The target is NHP2-like protein 1.

Target sequence: MTAESDVNPKAYPLADATLTKTILDLVQQAANYKQLRKGANEATKTLNRGIAEFIVMAADAEPLEIILHLPLLCEDKNVPYVFVRSKQALGRACGVSRPVIATSVTIKEGSQLKPQIQSVQMAIERLLNVSVLRSRHKYYFKFYI

Starting binder: PDYRNGRVAVILEVEETDSVAQIARKTERAVRRAVGGRYRRVRRRARRILRHILRLAARLQAQ

The predicted pose of the binder on its target:
Amino acid sequence: MTAESDVNPKAYPLADATLTKTILDLVQQAANYKQLRKGANEATKTLNRGIAEFIVMAADAEPLEIILHLPLLCEDKNVPYVFVRSKQALGRACGVSRPVIATSVTIKEGSQLKPQIQSVQMAIERLLNVSVLRSRHKYYFKFYI
Amino acid sequence: PDYRNGRVAVILEVEETDSVAQIARKTERAVRRAVGGRYRRVRRRARRILRHILRLAARLQAQ
């Protein structure tokens, strides 16, 4: 099976199947709690305003280049971001019948979703695959670039 | 990860006493060594990894 080799390498980091389900479930709940903005332009606005908790993008956006400013902006704003494989799946999670290529889960004071949001943020950071070994007076970090 | 993302494994050695600046320089050197002329293409990713390394190092030093 070559499904992973078909994903544009610029769609980094890419969530695996298990994390994708967790992210999409949270996106759906964020929509229900009115903590979701849909679309690349809306995601950009939330990043500039400082109200984004994390950004979800679709790796099968055509062309992918129309959303590639988002990873750069997320890096500048220190906001976690992640790609899922399917814009159709992301659209369904958002509660719409059309594909969605980018979405933003937003900050809401007192949100019941805060624990799940924090858990996803940590899971996204772990996608960097940085491991550490401590030996004597040294740390050895292993990662993939 | 072999061909999945086109990524190269990096092992970075730092001293427990290295400053933030020293860890940053060592990280940049290790990434440049691993990717060569493609460093510009991965610079933002490298910066993201460095932030995570600094968080991990700070946690270890606090213990």

Every structure and every verdict on binding here comes from a computed prediction, and none from a measurement.

In the first design, which combines R7D, E13L and L60A, the bond with the target is predicted to be weaker than in the starting binder. Before the swaps, the binder's loop residue R7 rests against target Y12, Y144 and I145, its strand residue E13 forms a salt bridge with target K138 and a hydrogen bond with Y140, and L60, in its second helix, covers target V132 and Y139. The variant cannot be placed reliably on the target, so its contacts are unknown and no swap can be singled out. The starting binder remains the parent sequence, on which the next design is built.

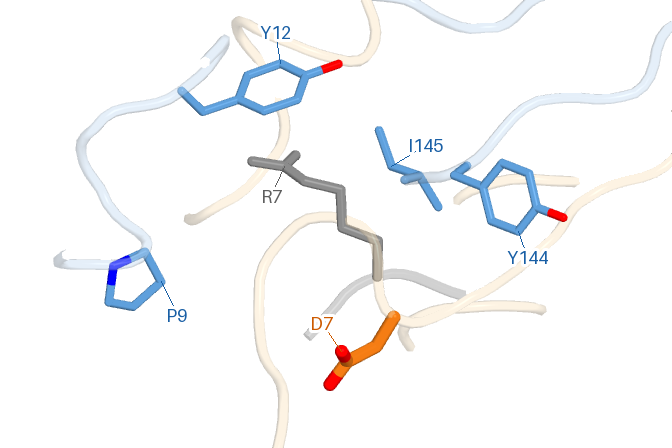
R7D, with the variant laid onto the earlier pose, showing the old side chain in gray, the new one in orange, and target P9, Y12, Y144 and I145 in blue. Throughout, dashed lines are the polar contacts of just the one model drawn; the text follows the consensus of the predictions, so the two can differ.

The swap R48Y brings a predicted gain in complex formation. In the second helix, arginine makes a salt bridge with target E75. Tyrosine gives up the charge pair but still touches E75, and also reaches target Y81 and L128, an aromatic and aliphatic surface that probably suits a ring better. Elsewhere, binder D2 picks up target K142 and Y144. R48Y is carried forward.

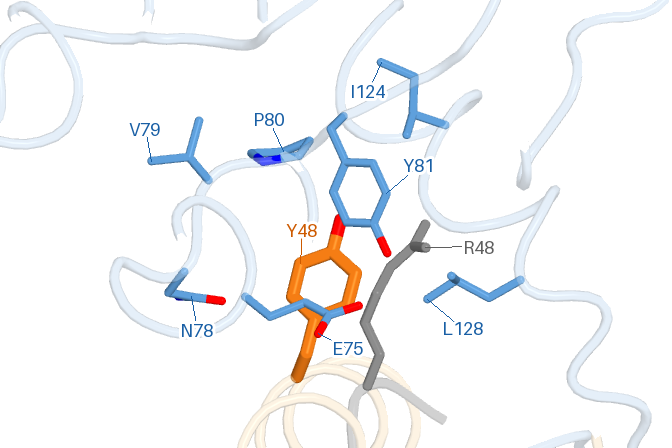
R48Y among target E75, Y81 and L128.

Together, R7M, R51L and L56F are expected to render the binder far less potent at binding than the parent sequence. Methionine keeps the neighbors of R7, and position 51 stays against target N78, though both positions lose their charge. In the second helix, F56 keeps target F141 but trades V130 for V132, while binder V10 and L12 lose packing against the target's final residues. The larger ring may disturb the fit, but its share is not isolated. The swaps are dropped.

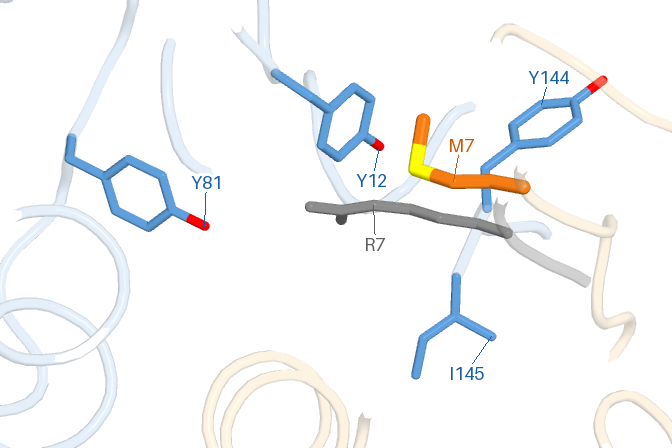
R7M beside target Y12, Y81, Y144 and I145.

For the binder carrying Y48R, A57V and Q61K, all in the second helix, modelled association is disfavored relative to the parent sequence. V57 gains packing against target Y139 and F141, and K61, like the glutamine before it, only grazes Y139. The restored R48 keeps target L128 but loses E75 and Y81. Given the earlier result for R48Y alone, removing the ring is a likely contributor. The parent sequence stands.

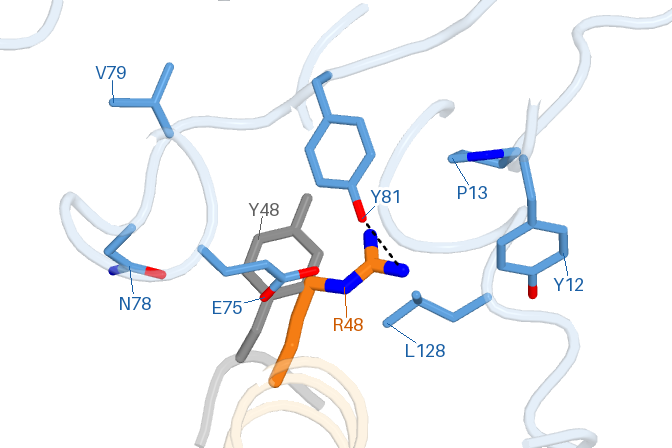
Y48R with target E75, Y81 and L128.

In the L56Y variant, the computed bond with the target is weaker than in the parent sequence. Leucine lies against target V130 and F141, whereas tyrosine, like phenylalanine, shifts from V130 to V132. Binder V14, H52 and L60 also lose packing. This nonpolar site appears to fit leucine better than a bulky ring, and L56 stays.

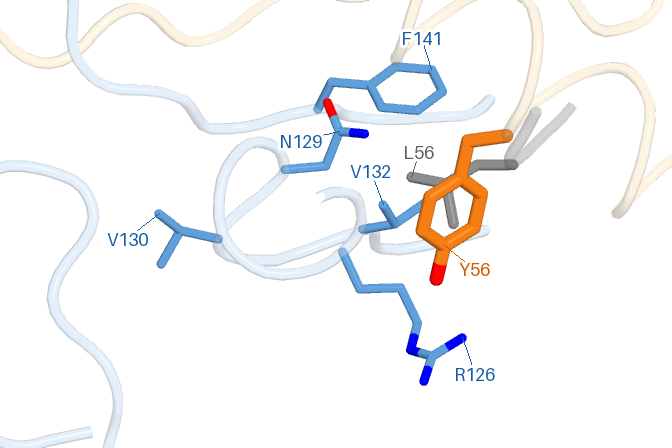
L56Y near target V130, V132 and F141.

The predicted consequence of V42D for complex formation is a loss. Valine, in the second helix, sits against the target's last residue, I145, which aspartate scarcely reaches. A carboxylate is costly to strip of water and is probably a poor partner for that hydrocarbon side chain. Valine is retained.

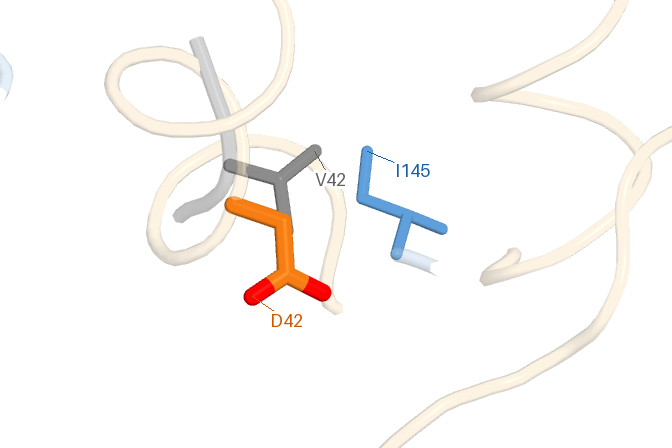
V42D next to target I145.

By prediction, V10L leaves the binder less potent at binding than the parent sequence. Either residue makes the strand's backbone hydrogen bond with target F143 and touches its side chain, but only valine also meets I145. Binder L12 loses its packing against target F141, although contacts appear elsewhere. The compact, beta-branched valine, well suited to strands, seems the better fit and is kept.

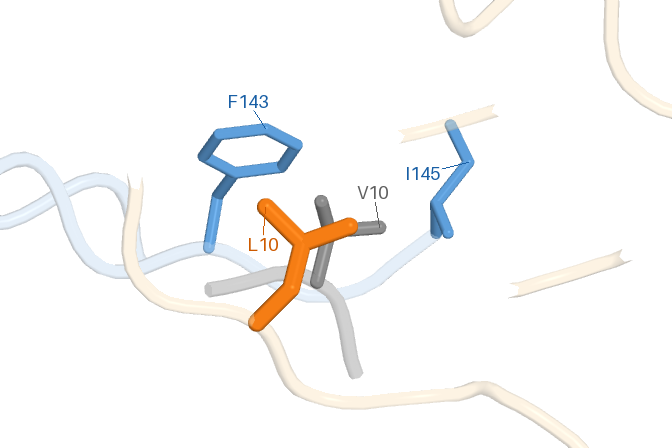
V10L alongside target F143 and I145.

For the binder carrying H52Y, predicted association is strongly favored over the parent sequence. Both rings, projecting from the second helix, lie against target E125, L128 and V130, and the swap actually removes a hydrogen bond to E125. The contacts alone do not explain so large a gain, though tyrosine may cover the nonpolar patch more fully. H52Y joins R48Y in the parent sequence.

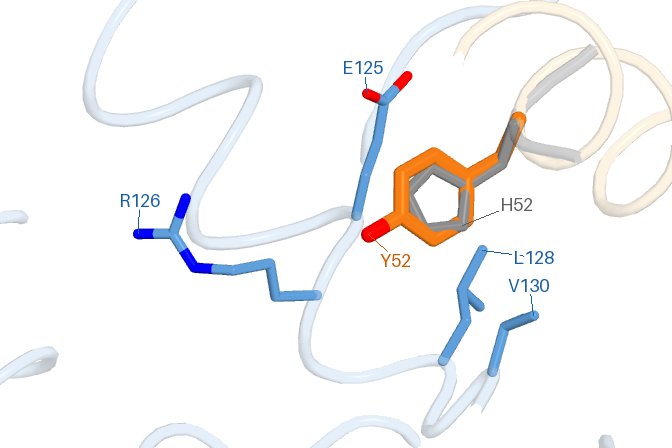
H52Y with target E125, R126, L128 and V130.

In the E15L variant, the modelled bond is about as strong as in the parent sequence. Leucine, on the binder's strand, still leans on target K138 but cannot form glutamate's salt bridge, while binder E13 gains a hydrogen bond to target Y140. That bridge may be worth little, or its loss may be offset. The swap is not adopted.

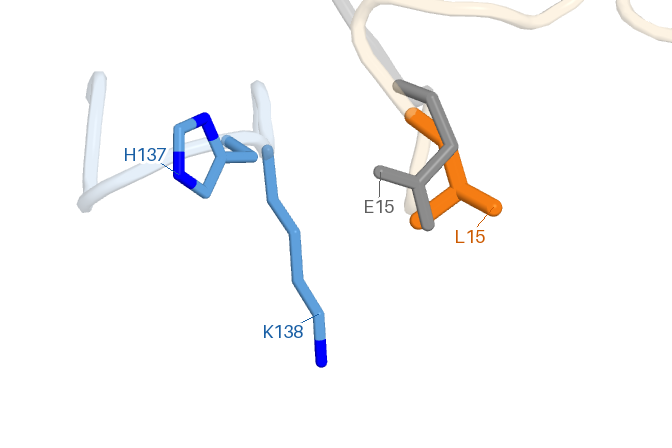
E15L beside target H137 and K138.

The combination of R4D, I11T and Q61N yields a computed gain in complex formation. Loop position 4 lets go of target Y144, and strand residue T11 only brushes target K142, where isoleucine made firm contact. Near the end of the second helix, however, N61 settles against target Y139 and hydrogen-bonds with it, whereas glutamine hardly reached it. Binder N5 also meets target P9. The bonds at N61 are a plausible cause, but no design tests that swap alone. All three are carried forward.

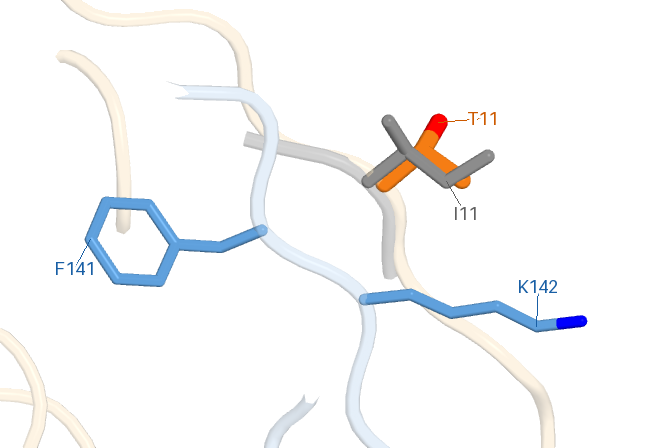
I11T near target F141 and K142.

I53P is expected to make the binder far less potent at binding than the parent sequence. Isoleucine spans target F141 and F143, while proline touches only F141. Proline also lacks the amide hydrogen needed within a helix, so it probably distorts the second helix. Consistent with this, contacts shift along its length, with binder R44 leaving target L72 and binder Y52 leaving target L128. I53 stays.

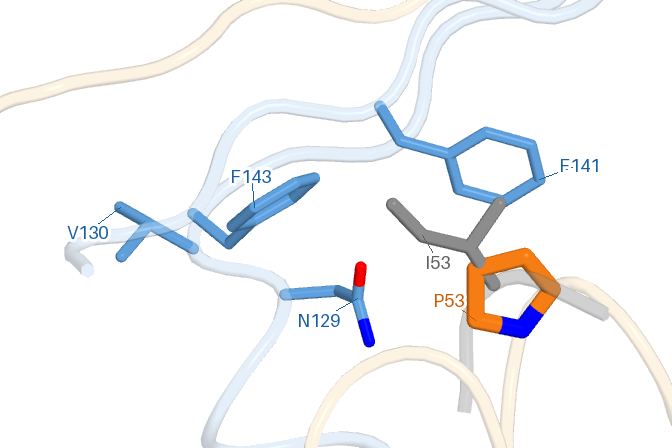
I53P among target V130, F141 and F143.

With the reversion Y52H, computed association is disfavored relative to the parent sequence. Histidine has the same target neighbors as tyrosine, E125, L128 and V130, so the difference presumably lies in how well the smaller, more polar ring covers them. Swaps in both directions now favor tyrosine, which is retained.

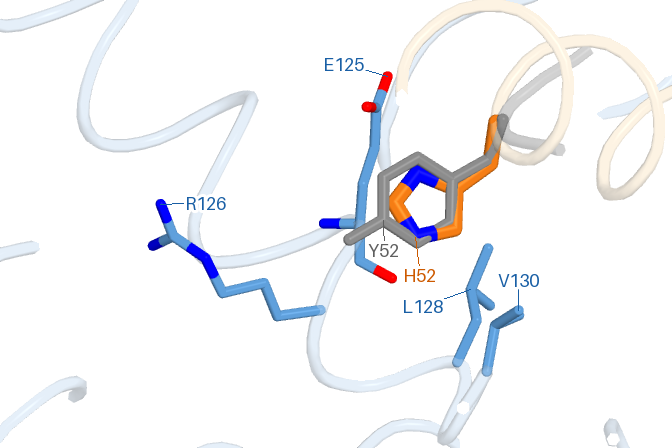
Y52H facing target E125, L128 and V130.

In the design with R7E, A9R and E16W, the predicted bond is far weaker than in the parent sequence. E7 loses target Y12 and I145. On the strand, R9 hydrogen-bonds to target Y144 but brings a positive charge close to that of K142. In the following loop, W16 spreads over target R134 and R136 through Y139 and keeps the backbone bond to H137, but forfeits the salt bridge to R134. Poorer charge matching may outweigh the added surface, though the effects cannot be separated. None of the swaps is kept.

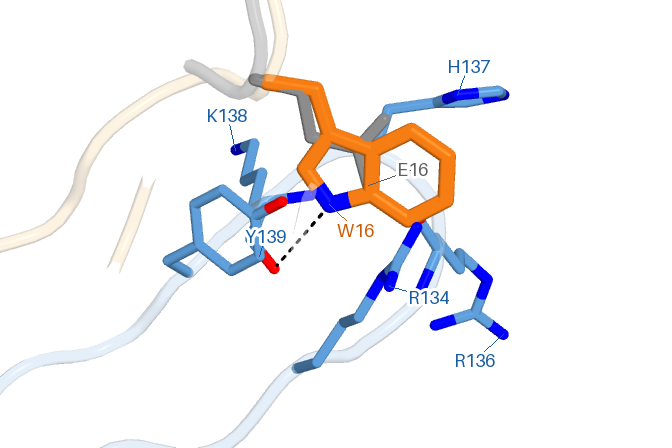
E16W with target R134, R136, H137, K138 and Y139, the old binder laid onto the new pose.

D4L makes essentially no difference to predicted complex formation. Aspartate has no lasting partner, whereas leucine reaches target N129 and Y144, and binder N5 moves from target P9 to Y12. Contacts made by this loop may be too peripheral to matter much. The parent sequence keeps D4.

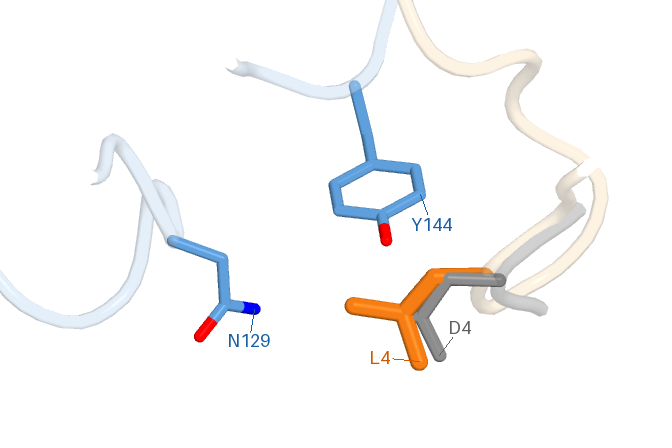
D4L near target N129 and Y144.

In the model, D4I, Y48R and N61R render the binder far less potent at binding than the parent sequence. I4 finds target Y12 and Y144, but R48 abandons target E75, Y81 and L128 for N78 and a salt bridge with E125. R61 still touches target Y139, without asparagine's hydrogen bonds. The losses at 48 and 61 plausibly both contribute, and the design is set aside.

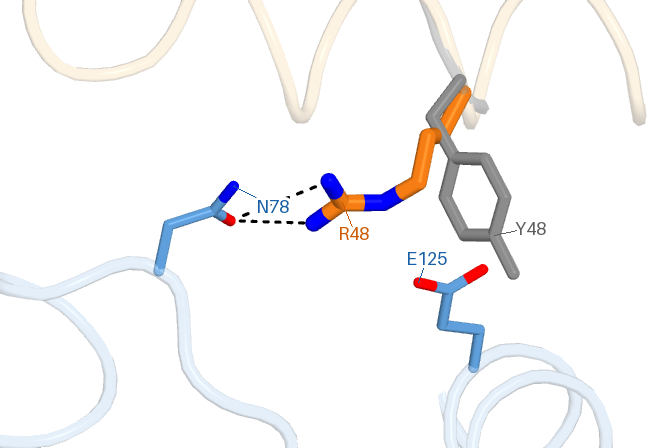
Y48R with target N78 and E125, the old binder laid onto the new pose.

For the binder carrying R44I, predicted association is strongly disfavored relative to the parent sequence. Arginine extends from the second helix across target L72 to form a salt bridge with D76. Isoleucine loses both and touches target K10 instead, while binder Y48 and R51 slip away from target E75 and N78. The long, charged side chain seems to help position this part of the binder, and it stays.

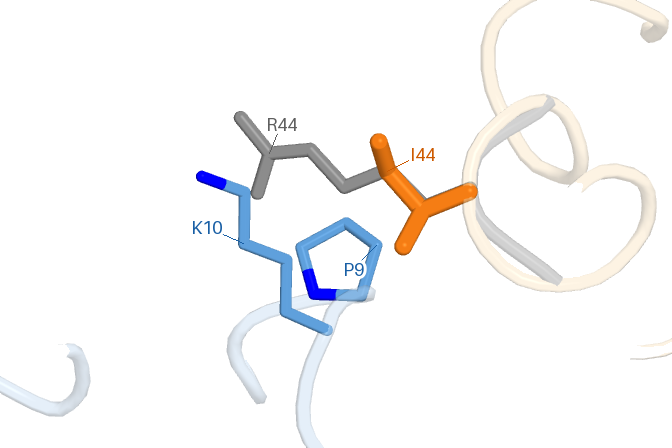
R44I with target P9 and K10, the old binder laid onto the new pose.

In the variant with R45A, R55Q and L60Q, the computed bond is far weaker than in the parent sequence. Along the parent's second helix, R45 pairs with target E75 and touches I145, R55 pairs with target E125, and L60 covers target V132 and Y139. The swaps remove complementary charges and a nonpolar side chain at once. No dependable pose emerges, so the loss cannot be apportioned, and the swaps are discarded.

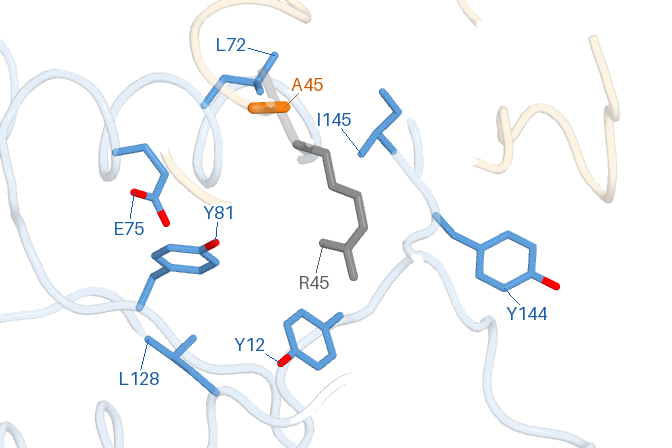
R45A near target L72, E75 and I145.

The best design overall carries R4D, I11T, R48Y, H52Y and Q61N. It is predicted to bind far better than the starting binder, and its interface is modelled with confidence.

Final binder: PDYDNGRVAVTLEVEETDSVAQIARKTERAVRRAVGGRYRRVRRRARYILRYILRLAARLNAQ

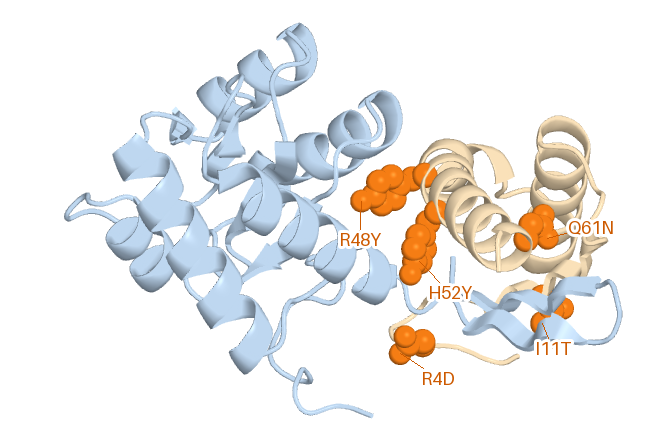
The whole final complex, with the target in pale blue, the binder in pale orange and the side chains that differ from the start as orange spheres.

The predictions favor a binder that pairs a strand with the target's C-terminal segment and lays a helix alongside it. Backbone hydrogen bonds from binder V8, V10, L12, V14 and E16 run along target I145, F143, F141, Y139 and H137. Around them, aliphatic side chains of fitting size are preferred: valine at binder positions 10 and 42, isoleucine at 53 and leucine at 56. The clearest gains come from tyrosines at 48 and 52, which together cover target Y81, L128 and V130. Arginine is favored at 44, opposite target D76. Binder R7, E16, R45, R55, L60 and N61 also look worth keeping, though that evidence comes only from combined swaps, while positions 4 and 15 accept leucine with little change.

The predictions count against proline within the second helix, an aromatic ring at 56, leucine at 10, an acid at 42, and removing the positive charges that face the target's acidic residues. Added contacts do not reliably improve predicted binding, and appear to help most when the surrounding fit is preserved.